The starting design is an antibody Fv, with a heavy chain (HC) and a light chain (LC), directed at a PqqD family protein from Streptomyces. All structures and binding effects described here are predictions, and nothing has been measured.

Target sequence: MGAKIQRSFDVRTDVATGSVLLVKGLDAYELDGVGAKVWTLCDGSNDVDQIADIVSSEYQVDRGVVLNDVTAFVASMLKAGLLEG

Starting design: VH: EVQLQESGPSLVKPSQTLSLTCSVTGDSHRSGSYSWIRKFPGNKLEYMGYIVSGLMVYYHPSLKSRISITRDTSKNQHYLQLSSVTTEDTATYYCANLDLEYWGEGTLVTVSA VL: DIVLTQSPATLSVTPGDSVSLSCRASQSVGNDLHWYQQKSHESPRLLIKYVSTRMSGIPSRFSGSGSGTDFTLSINSVETEDFGMYFCQQDKLSPYTFGGGTKLEIK

Modelled complex:
């Protein structure tokens, strides 16, 4: 049972055609469609394994590949202060 | 042992788009996250941005209107594009892993008319 | 942006001397401060991460200390292969930044 992942309160989300932009202070982070899905799943209800399950099922991608990508994504976002867990 | 190698033109004219490729070898399936850094004349280093597994890209605020970082997983390559270049973009460009432990050899790009 | 100020800009020494290179941050970076060496015609090489953790293969004459805003890279008994540029780098807050560098040169 891993830590539940939650979006930080000080991140603003801007939606544009084809991409999602996260803004924290002066910094902007661009997410692709799968990244945006992972972001919405970081609502305090899911750990990384649960996110990987949902994403691999929804996008029909090998779970091992998804878990690896989601783990790197969450680690980077935690470091950037975009997520808490 | 991860190895990175930058490739692309060494001379670019002002107002054009600088396009560089970073080819990665020896990387396990754990990495899909890479950084771009440039070194200006006078030894000033600038962290340009990074890509995390193709899901998220970060750009330095001063570059965000001109920069694009993308990847092609099938070729194990990632790419830097910098549009509307000026002579101020003359620098040695490096790709590196996200933690900046492994660096490419760097490629000098000169922006000149 | 967090500004990292390195001093001195140039340090001229004889092999065998011991030296200290300073890096000061404009605001706290905690322990997210790293040191790189770059010799002529080479790419940067990570020496020390997180203030004091020496990377594998880095000689024990290199050590780092400090926290918050003031950091030091120490080289005990400089060897001829140590001459070159030294940069500090922070990744506490985006945008990540490098210091201006210290040139270590033979006297």
């Amino acid at each position: 049972m891993g830590a539940k992942i939650q979006r930080s309160f000080d991140v603003r989300t801007d939606v544009a055609t084809g991409s999602v932009l996260l803004v924290k202070g002066l910094d902007a982070y661009e997410l692709d469609g799968v990244g945006a899905k992972v972001w919405t799943l970081c609502d305090g209800s899911n750990d990384v394994d649960q996110i990987a399950d949902i994403v691999s099922s929804e996008y029909q991608v090998d779970r091992g590949v998804v878990l690896n990508d989601v783990t790197a994504f969450v680690a980077s976002m935690l470091k950037a202060g975009l997520l808490e867990g | 042992e991860v190895q990175l190698q930058e490739s692309g033109p060494s001379l670019v004219k002002p107002s054009q788009t600088l396009s560089l490729t970073c080819s990665v070898t020896g990387d396990s399936h754990r990495s899909g996250s890479y950084s771009w850094i440039r070194k200006f004349p006078g030894n000033k280093l600038e962290y340009m941005g990074y890509i995390v597994s193709g899901l998220m890209v970060y750009y330095h605020p001063s570059l965000k209107s001109r920069i694009s970082i993308t990847r092609d997983t099938s070729k194990n390559q990632h790419y830097l594009q910098l549009s509307s270049v000026t002579t101020e973009d003359t620098a040695t460009y490096y790709c590196a892993n996200l933690d900046l432990e492994y660096w490419g050899e760097g490629t000098l790009v000169t922006v000149s008319a | 942006d967090i500004v990292l100020t390195q001093s001195p800009a140039t340090l001229s020494v004889t092999p065998g001397d011991s030296v200290s290179l300073s890096c000061r941050a404009s605001q706290s970076v905690g322990n997210d401060l790293h040191w790189y060496q770059q010799k002529s015609h080479e790419s940067p090489r990570l020496l020390i991460k997180y203030v004091s953790t020496r990377m594998s293969g880095i000689p024990s004459r290199f050590s780092g200390s400090g926290s918050g805003t003031d950091f030091t890279l120490s080289i005990n008994s400089v060897e001829t292969e140590d001459f070159g540029m030294y940069f500090c780098q922070q990744d506490k807050l985006s945008p990540y930044t490098f210091g201006g560098g210290t040139k270590l040169e033979i006297k």

Numbering runs sequentially along each chain and follows no antibody scheme. Binder residues carry HC or LC, and residues without a prefix belong to the target.

Most of the contact comes from CDR-H2. The backbones of HC Leu55 and HC Val57 hydrogen bond to those of Asp32 and Glu30, at the edge of a target strand. HC Leu55 lies against Val34, Gly35, Asp69 and Phe73, and HC Met56 against Tyr29, Leu31, Phe73 and Met77. HC Val52 and HC Ser53 rest on the helix spanning Asp69 to Ser76, while HC Tyr58 hydrogen bonds to Asp27. From CDR-L3, LC Asp91 forms a salt bridge with Lys79 and LC Ser94 hydrogen bonds to Tyr29.

Each trial mutates the reference, meaning the best design so far, and is compared with it.

## Trial 1: LC 95

With LC Pro95 to Arg, in CDR-L3, predicted affinity increases. The proline only grazes Asp27, whereas the arginine lies against Leu26 and Asp27 and forms a salt bridge with the latter. A long, positive side chain appears to suit this acidic spot. The mutant becomes the reference.

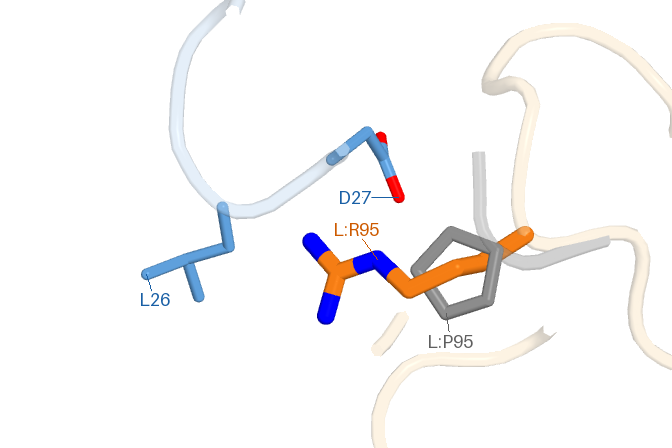
LC Pro95 to Arg near Leu26 and Asp27, with the old side chain in gray, the new one in orange and target residues in blue. These views use one predicted model apiece and draw its polar contacts as dashes; the text goes by what most predictions agree on, which may be fewer bonds.

## Trial 2: HC 52

HC Val52 to His sends computed binding sharply down. The valine sits against Ala72, Phe73 and Ser76 on the helix, and the histidine variant cannot be placed reliably on the target. A larger, more polar ring may fit poorly in a space suited to a compact hydrophobic group.

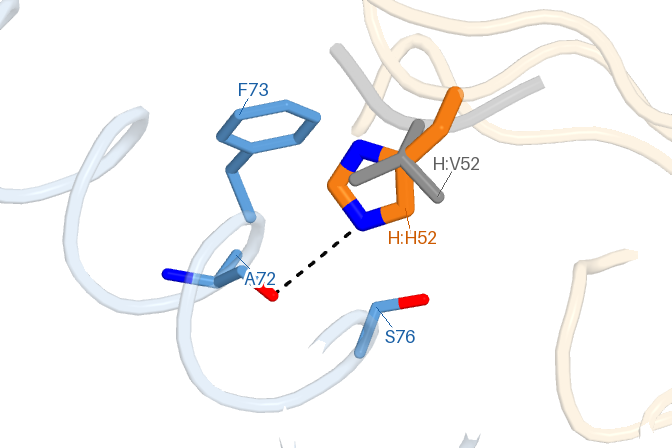
HC Val52 to His beside Ala72, Phe73 and Ser76.

## Trial 3: HC 57 and HC 58

Combining HC Val57 to Asn with HC Tyr58 to Lys decreases predicted affinity greatly. The asparagine keeps the backbone bond to Glu30, and the lysine replaces the tyrosine's hydrogen bond to Asp27 with a salt bridge. Elsewhere, HC Arg71 pairs with Asp69 and LC Leu93 meets Ala80, but LC Ser94 loses its bond to Tyr29 and LC Arg95 leaves Leu26. The new charge pairs may not make up for the missing aromatic ring, although the two mutations cannot be judged separately.

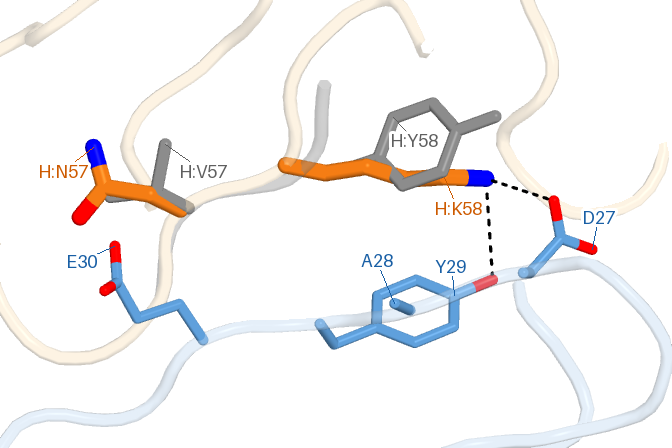
HC Val57 to Asn and HC Tyr58 to Lys along Asp27, Ala28, Tyr29 and Glu30.

## Trial 4: LC 94

Computed binding goes far down with LC Ser94 to Trp. The serine touches Tyr29 and hydrogen bonds to it, but with tryptophan the arrangement of the complex becomes uncertain. The indole is plausibly too bulky for this part of CDR-L3.

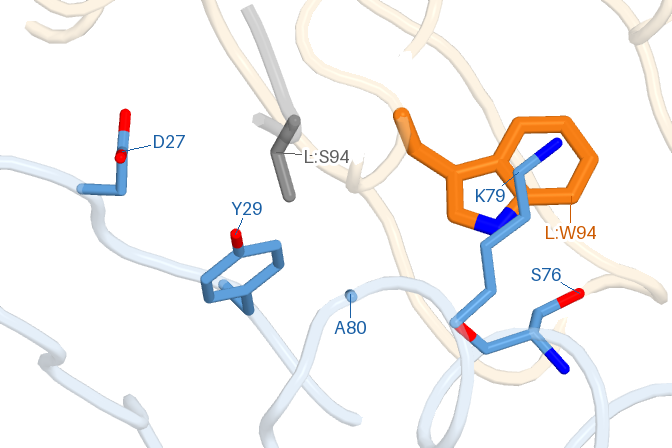
LC Ser94 to Trp, shown with Asp27, Tyr29, Ser76, Lys79 and Ala80.

## Trial 5: HC 58

HC Tyr58 to Phe decreases predicted affinity. The ring still lies on Asp27 and Tyr29, but the hydrogen bond to Asp27 is gone, and LC Arg95 loses contact with Leu26. Since only the hydroxyl is removed, that group seems to contribute beyond what the ring provides.

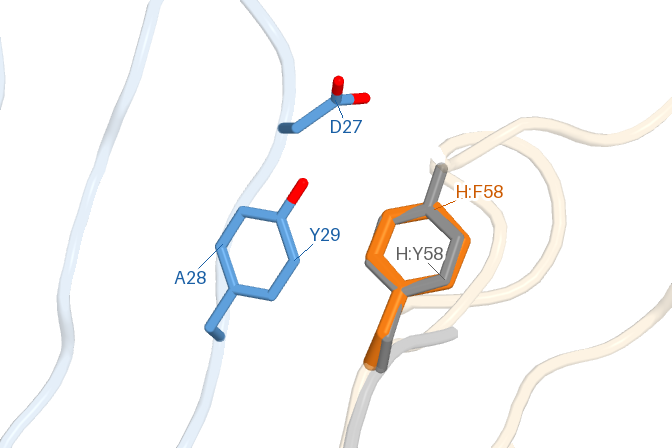
HC Tyr58 to Phe next to Asp27, Ala28 and Tyr29.

## Trial 6: HC 33

When HC Ser33 to Glu is made in CDR-H1, computed binding goes down. The serine is only just in reach of Ala72. The glutamate makes fuller contact with it, while LC Arg95 no longer lies against Asp27. Alanine offers a carboxylate no partner, which may make the added contact unfavorable.

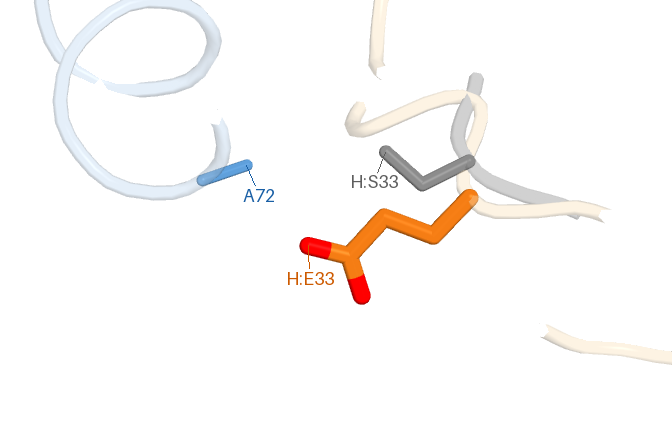
HC Ser33 to Glu facing Ala72.

## Trial 7: HC 58 and LC 95

HC Tyr58 to Gln together with LC Arg95 to Lys brings a large decrease in predicted affinity. Both original residues engage Asp27, one by a hydrogen bond and the other by a salt bridge, and the double mutant yields no dependable model of the complex. Glutamine can still donate hydrogen bonds and lysine is still positive, so shape and reach may matter too. Each mutation's share is unknown.

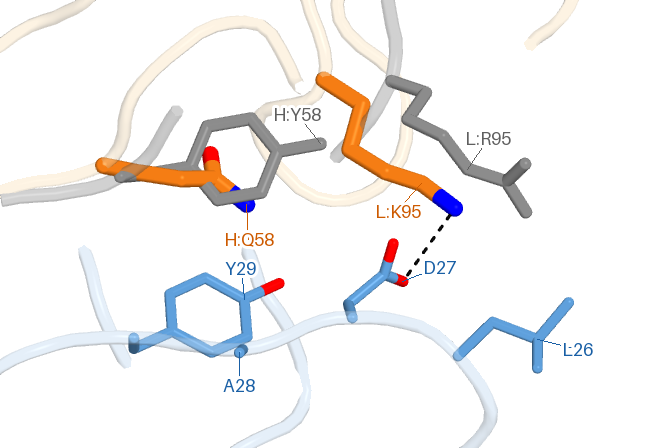
HC Tyr58 to Gln and LC Arg95 to Lys around Leu26, Asp27 and Tyr29.

## Trial 8: HC 33

HC Ser33 to Tyr takes computed binding down steeply. In place of the serine's faint contact with Ala72, there is no trustworthy placement to inspect. Along with the glutamate result, this suggests little room for a larger side chain facing the helix.

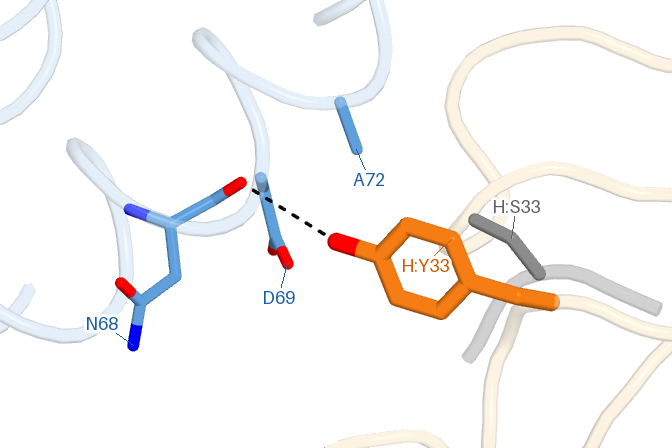
HC Ser33 to Tyr near Asn68, Asp69 and Ala72.

## Trial 9: HC 50 and HC 58

Predicted affinity decreases with HC Tyr50 to Phe plus HC Tyr58 to Phe. HC 50, in CDR-H2, only brushes Tyr29 and Ser76 with either ring. HC 58 again loses its hydrogen bond to Asp27, and LC Arg95 again leaves Leu26. The result resembles trial 5, so the HC 58 mutation could be enough to explain it.

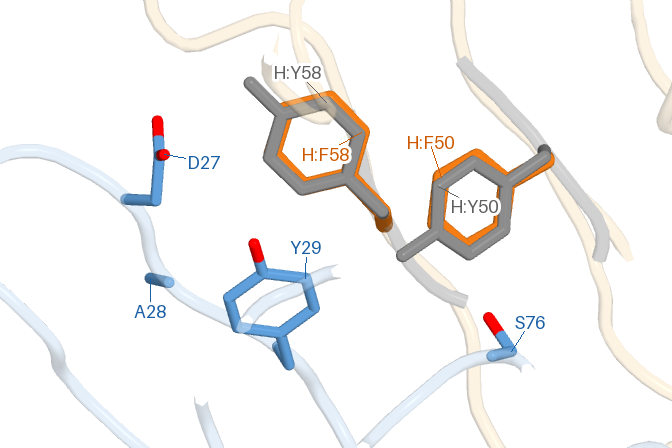
HC Tyr50 to Phe and HC Tyr58 to Phe, shown with Asp27, Tyr29 and Ser76.

## Trial 10: HC 33 and HC 55

With HC Ser33 to Gly and HC Leu55 to Arg, computed binding goes down. The glycine makes no lasting target contact. The arginine keeps the backbone bond to Asp32 and touches Asp32, Val34 and Phe73, but gives up Gly35 and Asp69. HC Val52, HC Ser53 and LC Arg95 also lose contacts, though LC Asp91 gains a backbone hydrogen bond to Lys79. A charged group may suit this largely nonpolar pocket poorly, but the glycine could also be responsible.

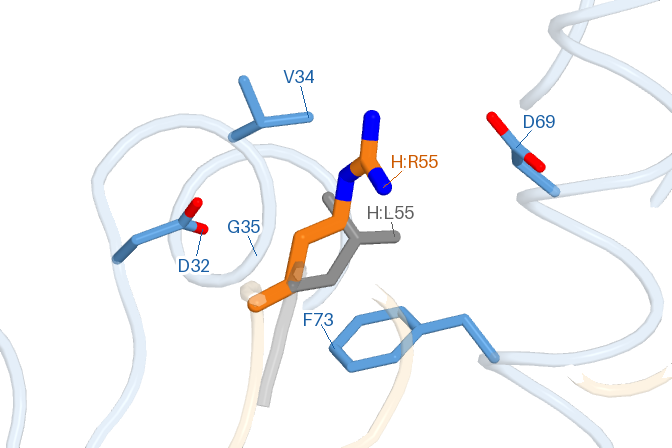
HC Leu55 to Arg among Asp32, Val34, Gly35, Asp69 and Phe73.

## Trial 11: HC 55 and LC 91

Pairing HC Leu55 to Tyr with LC Asp91 to Gly increases predicted affinity greatly. The tyrosine keeps all the leucine's contacts and also reaches Val70, so it seems to fill the pocket more fully. At LC 91, the salt bridge with Lys79 gives way to a backbone hydrogen bond to the same residue. HC Ser53 gains a bond to the Asp69 backbone, while the contacts of HC Val52 with Ala72, LC Ser94 with Tyr29 and LC Arg95 with Leu26 weaken or vanish. The gain belongs to the pair, and both mutations enter the reference.

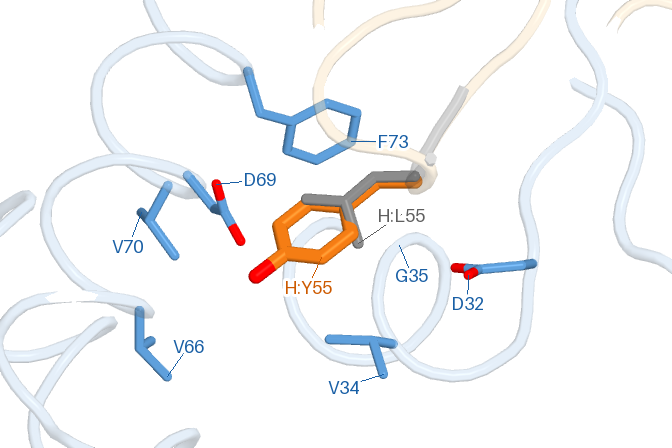
HC Leu55 to Tyr among Val34, Gly35, Asp69, Val70 and Phe73.

## Trial 12: LC 95

LC Arg95 to Pro restores the starting residue, and computed binding goes down markedly. The salt bridge disappears, leaving only a glancing contact with Asp27. The reference already lacks the Leu26 contact, so the arginine's value probably comes from Asp27.

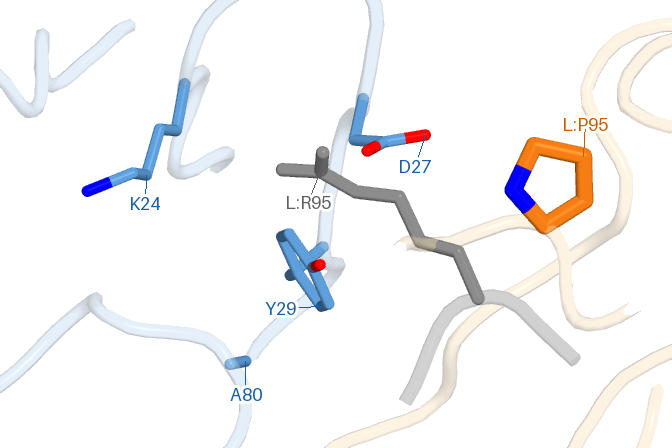
LC Arg95 to Pro, shown with Lys24, Asp27, Tyr29 and Ala80.

## Trial 13: HC 33 and HC 54

A large decrease in predicted affinity follows HC Ser33 to Ala with HC Gly54 to Asn. The original residues merely skim Ala72 and Asp32, respectively, yet the mutant has no well-defined position on the target. Such slight contacts do not explain the loss, and neither mutation is tested alone.

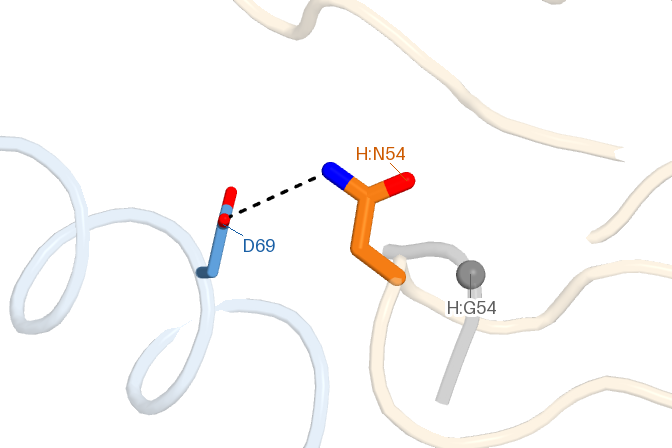
HC Gly54 to Asn near Asp69.

## Trial 14: LC 32

LC Asp32 to His, in CDR-L1, drives computed binding far down. In the reference, this aspartate forms a salt bridge with Lys79. The histidine holds no stable contact, and LC Gly91 loses its bond to Lys79 too, although LC Arg95 regains Leu26. With LC Asp91 already gone, the lysine probably depends on this acidic partner.

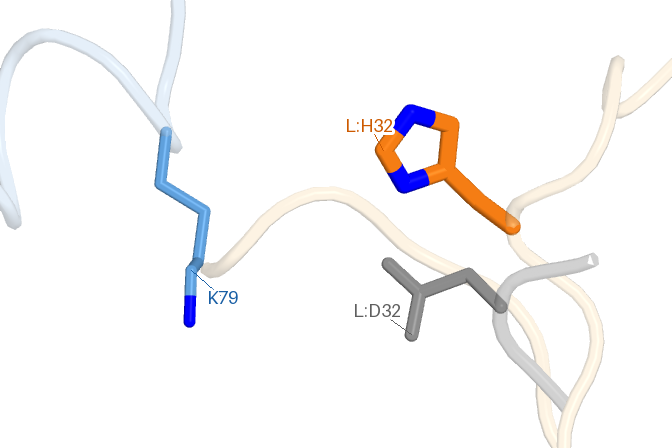
LC Asp32 to His beside Lys79.

## Trial 15: HC 58 and LC 50

Under HC Tyr58 to Phe and LC Tyr50 to Arg, predicted affinity decreases sharply. The HC 58 hydrogen bond to Asp27 is lost and LC Arg95 no longer lies against Asp27, though LC Ser94 recovers its bond to Tyr29. LC Tyr50, in CDR-L2, lightly touches Lys79, while the arginine makes no persistent contact. The drop exceeds that in trial 5, perhaps because of a positive charge near Lys79, but the reference has also changed since then.

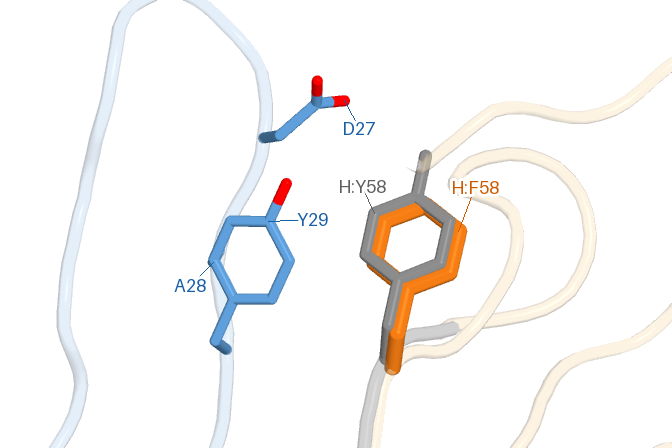
HC Tyr58 to Phe against Asp27, Ala28 and Tyr29.

## Trial 16: HC 53 and HC 54

With HC Ser53 to Tyr and HC Gly54 to Asn, computed binding goes up. The tyrosine gives up the serine's bond to the Asp69 backbone but spreads across Asp69 and Ala72. The asparagine, like the glycine, scarcely meets Asp32. HC Arg30 gains a salt bridge with Asp69, LC Leu93 a backbone hydrogen bond to Lys79, and LC Ser94 a bond to Tyr29. HC Tyr55 leaves Val70, and LC Arg95 fits less closely against Asp27 while keeping its salt bridge.

Broader coverage of the helix may explain the gain, though neither mutation is isolated. HC Asn54 is evidently tolerated here, which hints that trial 13 reflects HC Ala33 or that particular combination. Both mutations join the reference.

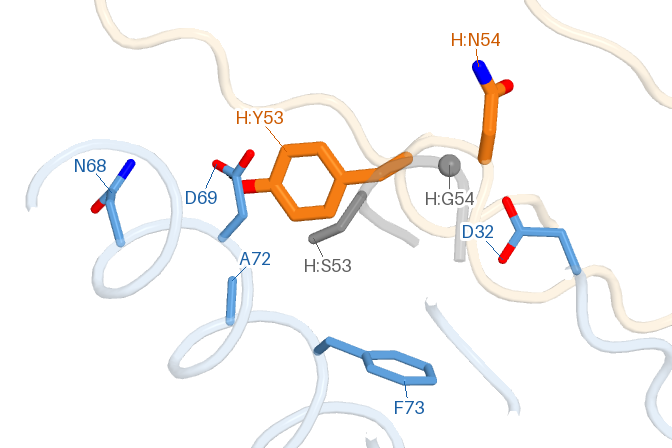
HC Ser53 to Tyr and HC Gly54 to Asn near Asp32, Asp69, Ala72 and Phe73.

## The resulting design

The best design overall comes from trial 16. It carries HC Ser53 to Tyr, HC Gly54 to Asn, HC Leu55 to Tyr, LC Asp91 to Gly and LC Pro95 to Arg. Its predicted affinity is far above that of the starting design, and its interface is modelled with confidence.

Final design: VH: EVQLQESGPSLVKPSQTLSLTCSVTGDSHRSGSYSWIRKFPGNKLEYMGYIVYNYMVYYHPSLKSRISITRDTSKNQHYLQLSSVTTEDTATYYCANLDLEYWGEGTLVTVSA VL: DIVLTQSPATLSVTPGDSVSLSCRASQSVGNDLHWYQQKSHESPRLLIKYVSTRMSGIPSRFSGSGSGTDFTLSINSVETEDFGMYFCQQGKLSRYTFGGGTKLEIK

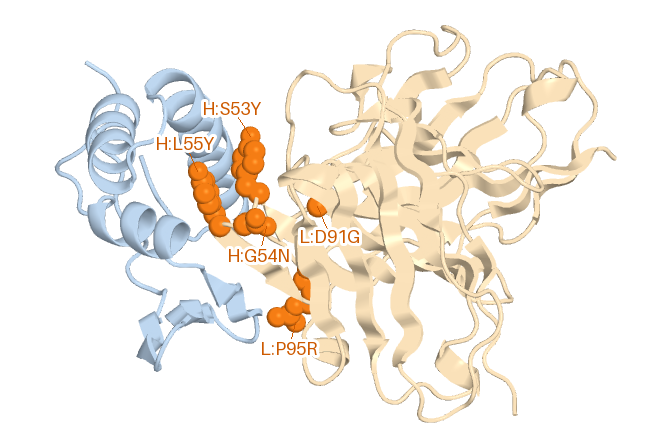
The whole final complex, with the target in pale blue, the binder in pale orange and side chains that differ from the start as orange spheres.

## What the target wants

The predictions favor a CDR-H2 that keeps its backbone bonds to Glu30 and Asp32 and covers the surface around Phe73 with uncharged side chains. That means compact valine at HC 52, methionine at HC 56 (never varied), and tyrosines at HC 53 and HC 55, each introduced with a second mutation.

Around that core, they favor polar partners for the target's charges. Asp27 takes tyrosine at HC 58, hydroxyl included, and arginine at LC 95. Lys79 takes aspartate at LC 32 and backbone hydrogen bonds from CDR-L3, and Asp69 pairs with HC Arg30.

The predictions argue against bulk at HC 52 or LC 94, and against stripping Asp27 or Lys79 of these partners. They also favor leaving HC Ser33 alone, since every variant replacing it has lower computed binding. An extra salt bridge is not enough when it comes with losses elsewhere in the interface.